# A minibinder for a ChsH2 OB-fold protein

The target is a ChsH2 C-terminal OB-fold domain-containing protein from Hyphomicrobiales.

Target sequence: MDRPIPIPCAHDKVFWEAASEDRLVVQKTANGRWQSYPRGHALDDPMKQDAAPGFEAVAGTGIIESVSVVHRSFYPAIPAPYAFAVVRLDEGVCMTGHIVDCQPTEVRIGQAVTATFAEISPGTKIPVFKLADMRLAK

Starting binder: SNDSPIGGMTYEEIAEFVSHIHEIEEDEENKKKLLRAIFSELELGALRRLIAVLKERGEAPELIEIAEEVAREMERASQ

Backbone model:
């Protein structure tokens, strides 16, 4: 049967709404620090924060810092095998993601990527990454 | 609510995912970076719940220790 879709909550609904519109947003604290996973508080000042940090758009470009080939599929739209990576975004924050549209075993640490979106069920998208075209990149 | 930024995975699904990475990835530095990044996606409370699931499943002590290290770092950062 189909996998249940994510159920947005108060502190991550902006992230999911943006993803459905092919936009990658990340929280930025009052101290100017990025935090890649939506939370109800700032990770760098949790004792003084009543409200979640706001979201800001990011370019979606970055570099692979860590990667492995995964042999289990959790979404039919992203069948195994696929590369799963830690990406350091150009803005300086890390996030994890699937590397798609490639031979998974050819993905290497240090490769440039750009964010795109995979529809995992009708109306629900997650951010994923693809290798940047080396012939056009620079 | 679902605290997982990994596409809304349940705690059991996250456990299967990290167990799989721990099993297949041979490079210790690469494995640790991946696993730490995944665990760091969770709030402390959610990470503690995931650790309980890992223990109930009888997962490798090394995997559980990586998760516990991240939890301890989160605890120190909140003080």

Every structure and every effect on binding described here comes from a computer model's assessment of the interface, with nothing measured.

## The N-terminal loop and helix 2

The first step, p.Ser4Tyr in the binder's N-terminal loop, ranks far lower than the starting design. The serine has no lasting partner, while the tyrosine lies against target Pro4, Ile5, Pro6 and Trp16. But the binder moves, pulling its Met9 and Phe17 off target Phe74 and its His20 off target Val70. In this setting, the new contacts seem to cost more than they bring.

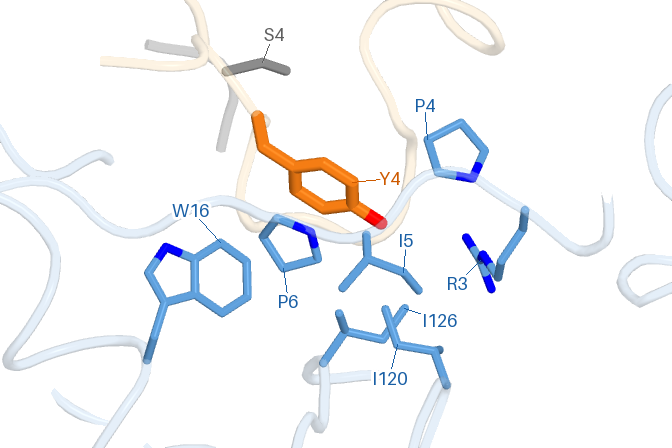
The p.Ser4Tyr mutation near target Pro4, Ile5, Pro6 and Trp16, with the old side chain gray, the new one orange and target residues blue. Throughout, dashed lines are the polar contacts of just the one model drawn; the description keeps to bonds found in a majority of the models.

With p.Leu34Phe in helix 2, predicted affinity decreases sharply. Both side chains rest on the same target strand residues: Ser66, Val67, Ser68, Phe84 and Ala85. Polar contacts rearrange elsewhere, and binder Glu13 loses its salt bridge to target Arg3. The ring may be too bulky, though the local contacts alone don't explain the drop.

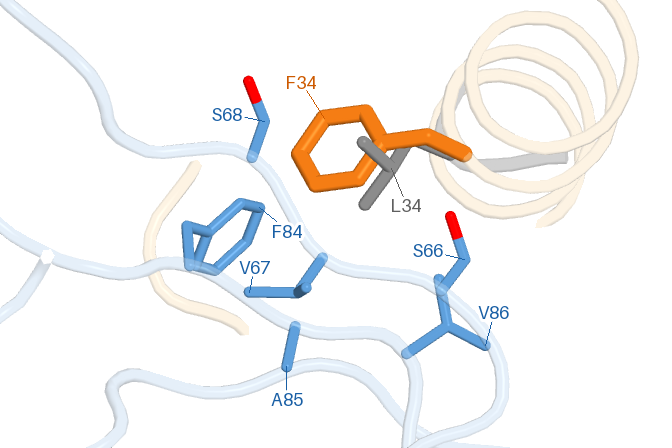
The p.Leu34Phe mutation beside target Ser66, Ser68, Phe84 and Ala85.

Pairing p.Asp3Tyr in the N-terminal loop with p.Lys33Gln in helix 2 leaves the ranking about level. Where the aspartate only grazes target His11, the tyrosine meets target Phe15, Trp16, Tyr37 and Pro38. Binder Gln33 stays against target Ser66 and adds a hydrogen bond to target Glu65, while binder Ala37 leaves target Val86. The starting sequence remains the working design.

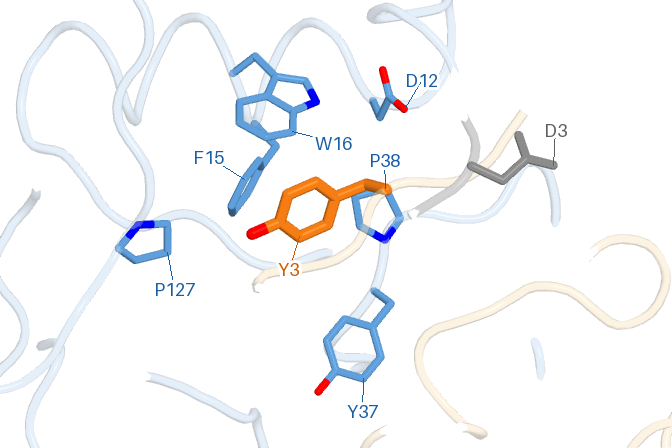
The p.Asp3Tyr mutation near target Phe15, Trp16, Tyr37 and Pro38, with the old binder overlaid on the new pose.

## Around the ends of helix 2

Next come p.Glu25Gln and p.Glu43His, in the loops flanking helix 2, and together they underperform badly in silico. Binder Gln25 keeps the hydrogen bond to target Ser68 and adds one to the backbone of target Val67. Binder position 43 trades target Arg39, a natural partner for an acid, for target Tyr37. The binder shifts and loses contacts with target Val70 and Phe74, and either mutation could be responsible.

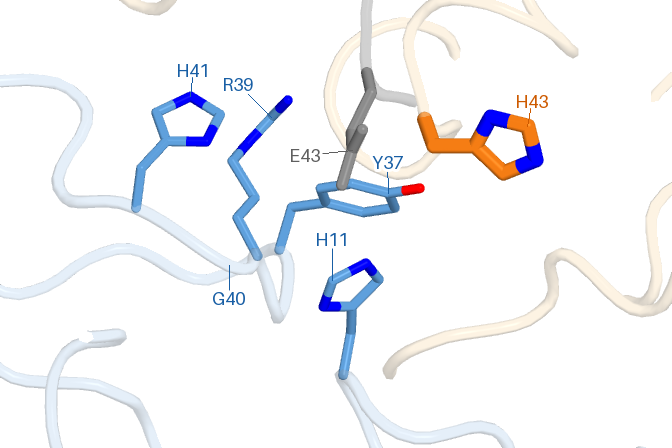
The p.Glu43His mutation near target His11, Tyr37 and Arg39.

Predicted affinity also falls steeply with p.Glu41Tyr, at the end of helix 2. The glutamate hydrogen-bonds to target Tyr37 and Thr96 and, through its backbone, to target Arg39. The tyrosine lies against target Tyr37, Cys94, Met95 and Thr96 but keeps only a backbone hydrogen bond, to that Tyr37, and the binder moves again. Bulk appears to be a poor substitute for this polar anchor.

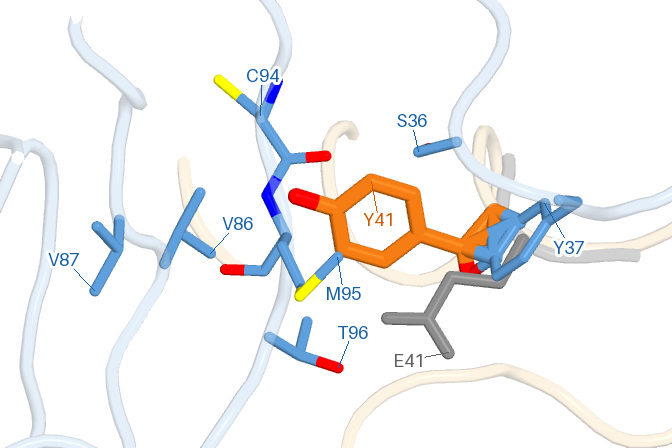
The p.Glu41Tyr mutation among target Tyr37, Cys94, Met95 and Thr96.

## Helix 1, its leading loop and position 43

A binder with p.Phe17Leu in helix 1 ranks higher and becomes the working design. Leucine touches the same hydrophobic target patch as phenylalanine: Val70, Phe74 and Phe84. Elsewhere, binder Gly8, Glu16 and Glu41 gain polar links to target Arg3, Arg72 and the Thr96 backbone, respectively, although binder Leu34 leaves target Ser66 and Val67. The smaller side chain may let the helix settle more comfortably.

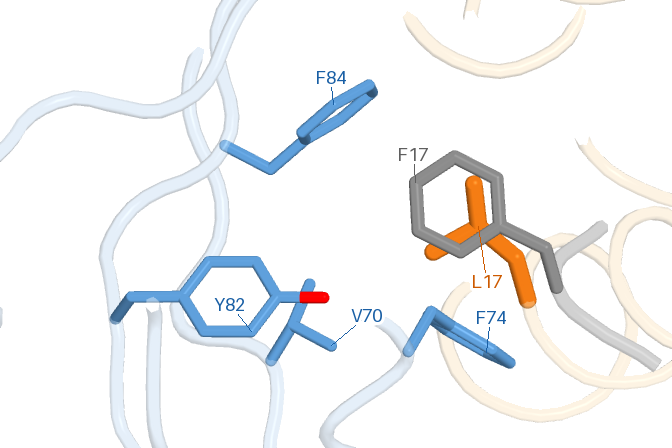
The p.Phe17Leu mutation against target Val70, Phe74 and Phe84.

Combining p.Leu17Met with p.Glu43Trp makes the design much less likely to bind, by the model. Methionine retains target Phe74 and Phe84 but misses target Val70. The tryptophan finds no stable partner, where the glutamate now brushes target His11 and the Pro38 to Gly40 loop. The binder repositions, and the two effects can't be separated.

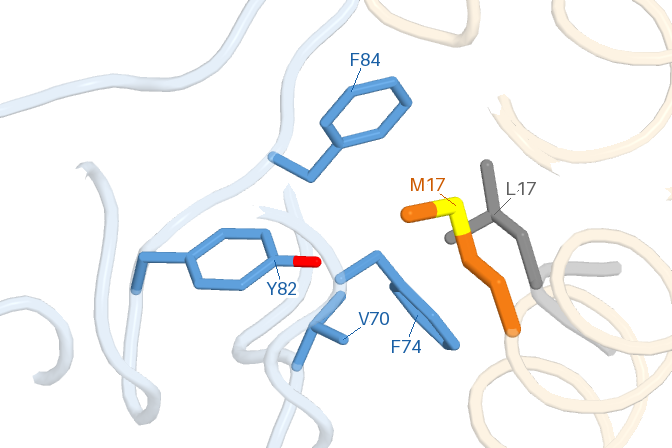
The p.Leu17Met mutation near target Val70, Phe74 and Phe84.

In the N-terminal loop, p.Gly7Asn leaves predicted affinity essentially unchanged. The backbone hydrogen bond to target Tyr75 survives, and the new side chain reaches target Ile126. There seems to be room for asparagine, but the working design keeps its glycine.

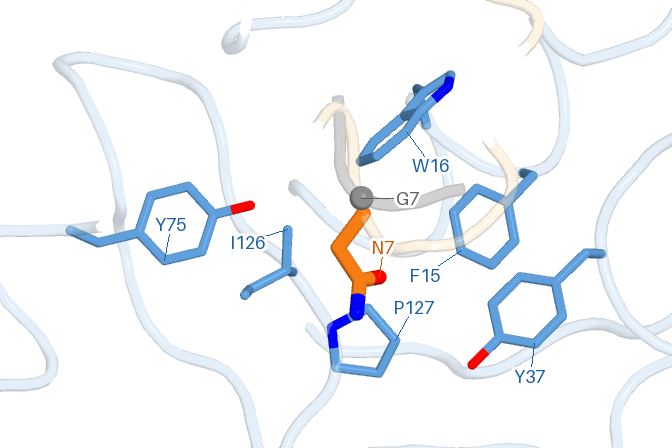
The p.Gly7Asn mutation near target Tyr75 and Ile126.

The loop mutations p.Met9Lys and p.Glu43Tyr together rank far lower. Binder position 9 moves from target Phe74 to Tyr75, while the new tyrosine leans on target His11 and Arg39. The polar links that arrived with binder Leu17 disappear. Placing a charge beside aromatic rings could be costly, as could removing the acid near target Arg39.

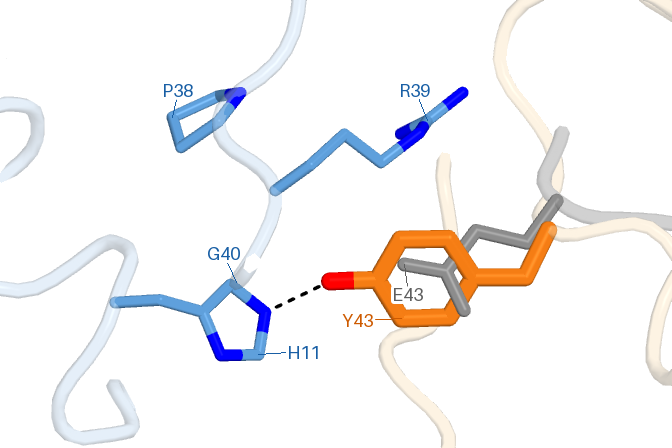
The p.Glu43Tyr mutation beside target His11 and Arg39.

## Side chains along the helices

With p.Leu34Ser and p.Glu43Gln, predicted affinity decreases. Serine hydrogen-bonds to target Ser66 and Ser68 but gives up leucine's nonpolar contact with target Phe84 and Ala85, and the glutamine rests against target Arg39. Binder Gly7, Gly8 and Glu13 also lose polar contacts. New hydrogen bonds may not repay lost hydrophobic cover, though the glutamine could share the blame.

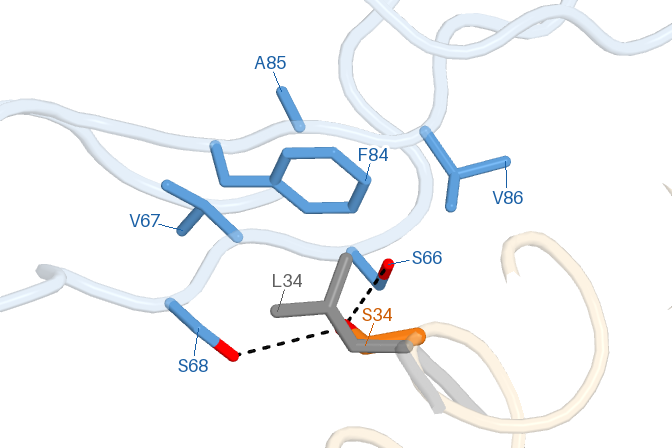
The p.Leu34Ser mutation near target Ser66, Ser68, Phe84 and Ala85.

The pair p.Leu17Arg and p.Glu43Lys underperforms in silico. Arginine still spans target Val70, Phe74 and Phe84 and adds a hydrogen bond to target Tyr82, while lysine only skims target Tyr37 to Arg39. The contacts show little loss, so charge is a plausible cause: one cation sits on a greasy patch, the other near a target arginine.

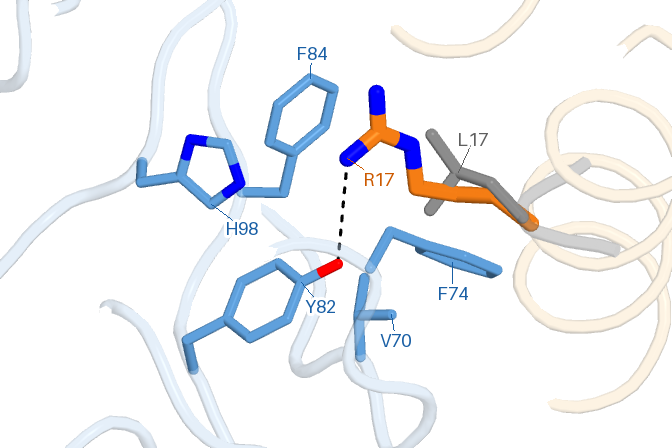
The p.Leu17Arg mutation among target Val70, Phe74, Tyr82 and Phe84.

Introducing p.Ile6Tyr in the N-terminal loop alongside p.Leu17Ser sends the ranking much lower. The isoleucine's light touch on target Tyr37 gives way to no consistent contact. Serine just reaches target Phe74, and binder Gly7 and Gly8 lose their backbone hydrogen bonds. Uncovering the hydrophobic patch probably hurts, but the tyrosine may contribute too.

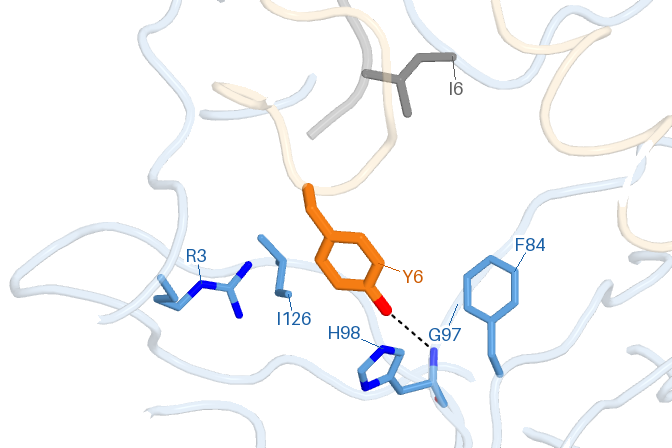
The p.Ile6Tyr mutation with target Arg3, Phe84 and Ile126, and the old binder overlaid on the new pose.

Out in helix 4, p.Arg76Glu makes no real difference to predicted affinity. Neither side chain engages the target, which likely explains why reversing the charge matters so little. The working design still carries only p.Phe17Leu.

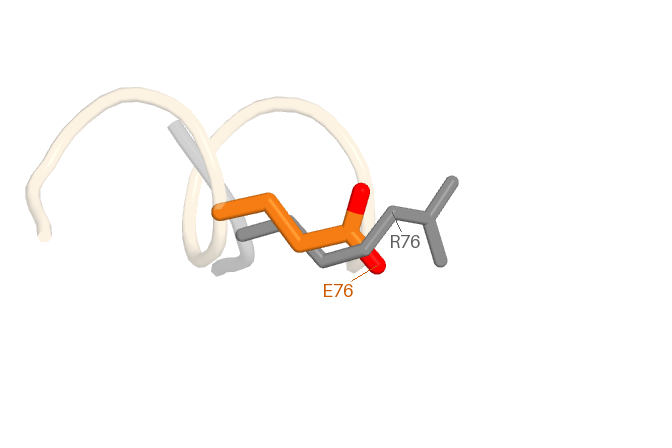
The p.Arg76Glu mutation, with no target residue close enough to draw.

## The N-terminal loop and the central helices

Applied together, p.Ser4Tyr and p.Gly7Asn outperform the working design in silico, and both carry forward. Binder Tyr4 contacts target Pro4 and Pro6, where serine has no partner. Binder Asn7 keeps the backbone hydrogen bond to target Tyr75, adds one to target Tyr37 and touches target Ile126.

Asparagine alone is neutral, and the tyrosine alone ranks far lower in the starting design. This time the binder stays in place, suggesting that Asn7, Leu17 or both help it accommodate the ring.

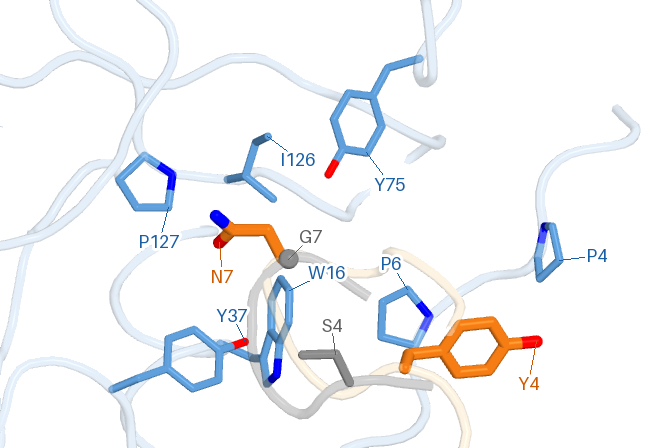
The p.Ser4Tyr and p.Gly7Asn mutations near target Pro4, Pro6, Tyr37, Tyr75 and Ile126.

Adding p.Ile24Arg in helix 1 and p.Leu34Lys in helix 2 leaves the design far less likely to bind, by the model. Arginine loses the isoleucine's faint contact with target Ser68, Val69 and His71. Lysine abandons target Ser68, Phe84 and Ala85 and merely grazes target Val67. The binder shifts, perhaps because charged side chains suit this face poorly, though neither mutation is tested alone.

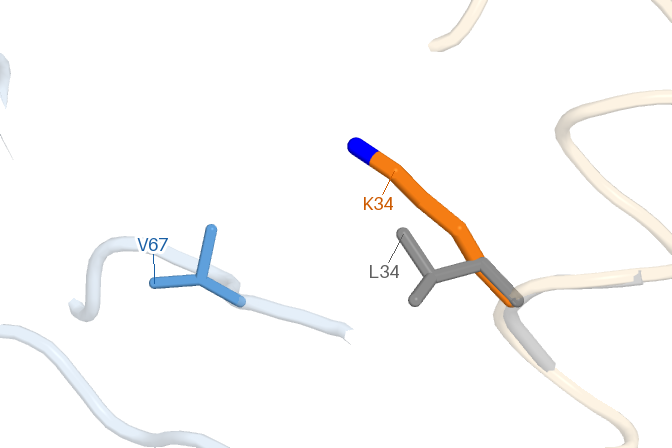
The p.Leu34Lys mutation near target Val67, with the old binder overlaid on the new pose.

A design with p.Glu13Gly in helix 1 ranks lower. Glutamate forms a salt bridge with target Arg3 and lies against target Phe74, whereas glycine only brushes target Tyr75. Binder Asn7 and Gly8 lose backbone hydrogen bonds to target Tyr75 and Arg3, so the glutamate may help hold that loop in place. Glycine also tends to weaken helices.

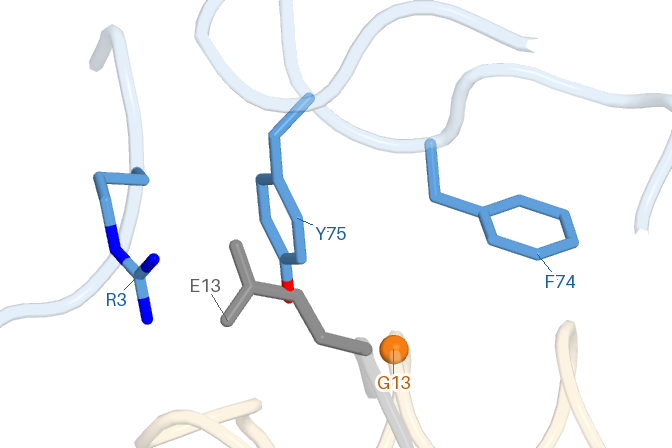
The p.Glu13Gly mutation near target Arg3, Phe74 and Tyr75.

## What the target wants

The best design carries p.Ser4Tyr, p.Gly7Asn and p.Phe17Leu. It ranks higher than the starting design, and its interface is predicted with confidence.

Final binder: SNDYPINGMTYEEIAELVSHIHEIEEDEENKKKLLRAIFSELELGALRRLIAVLKERGEAPELIEIAEEVAREMERASQ

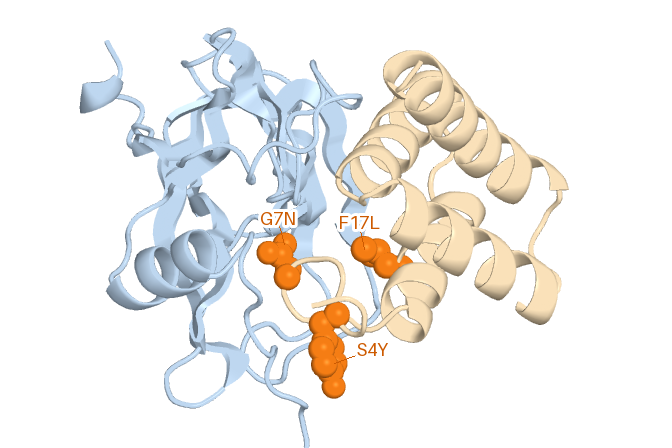
The final complex, with the target pale blue, the binder pale orange and side chains that differ from the start as orange spheres.

The predictions favor medium-sized hydrophobic side chains at the center: binder Leu17 on target Val70, Phe74 and Phe84, and binder Leu34 on target Ser68, Phe84 and Ala85. Binder Met9 and His20 flank the first patch, and designs that shift them away from it rank much lower.

Around that core, the model prefers acids, with binder Glu13 facing target Arg3 and binder Glu41 hydrogen-bonding to target Thr96. Binder Glu43, near target Arg39, looks worth keeping, although it is only ever replaced alongside another mutation. In the N-terminal loop, binder Tyr4 is favored in the company of Asn7 and Leu17.

The predictions argue against aromatic rings at binder positions 34 and 41, against glycine at 13 and, more tentatively, against charged or small polar residues at 17 and 34. Above all, they discourage adding contacts at the edge at the price of dislodging the binder from target Val70 and Phe74.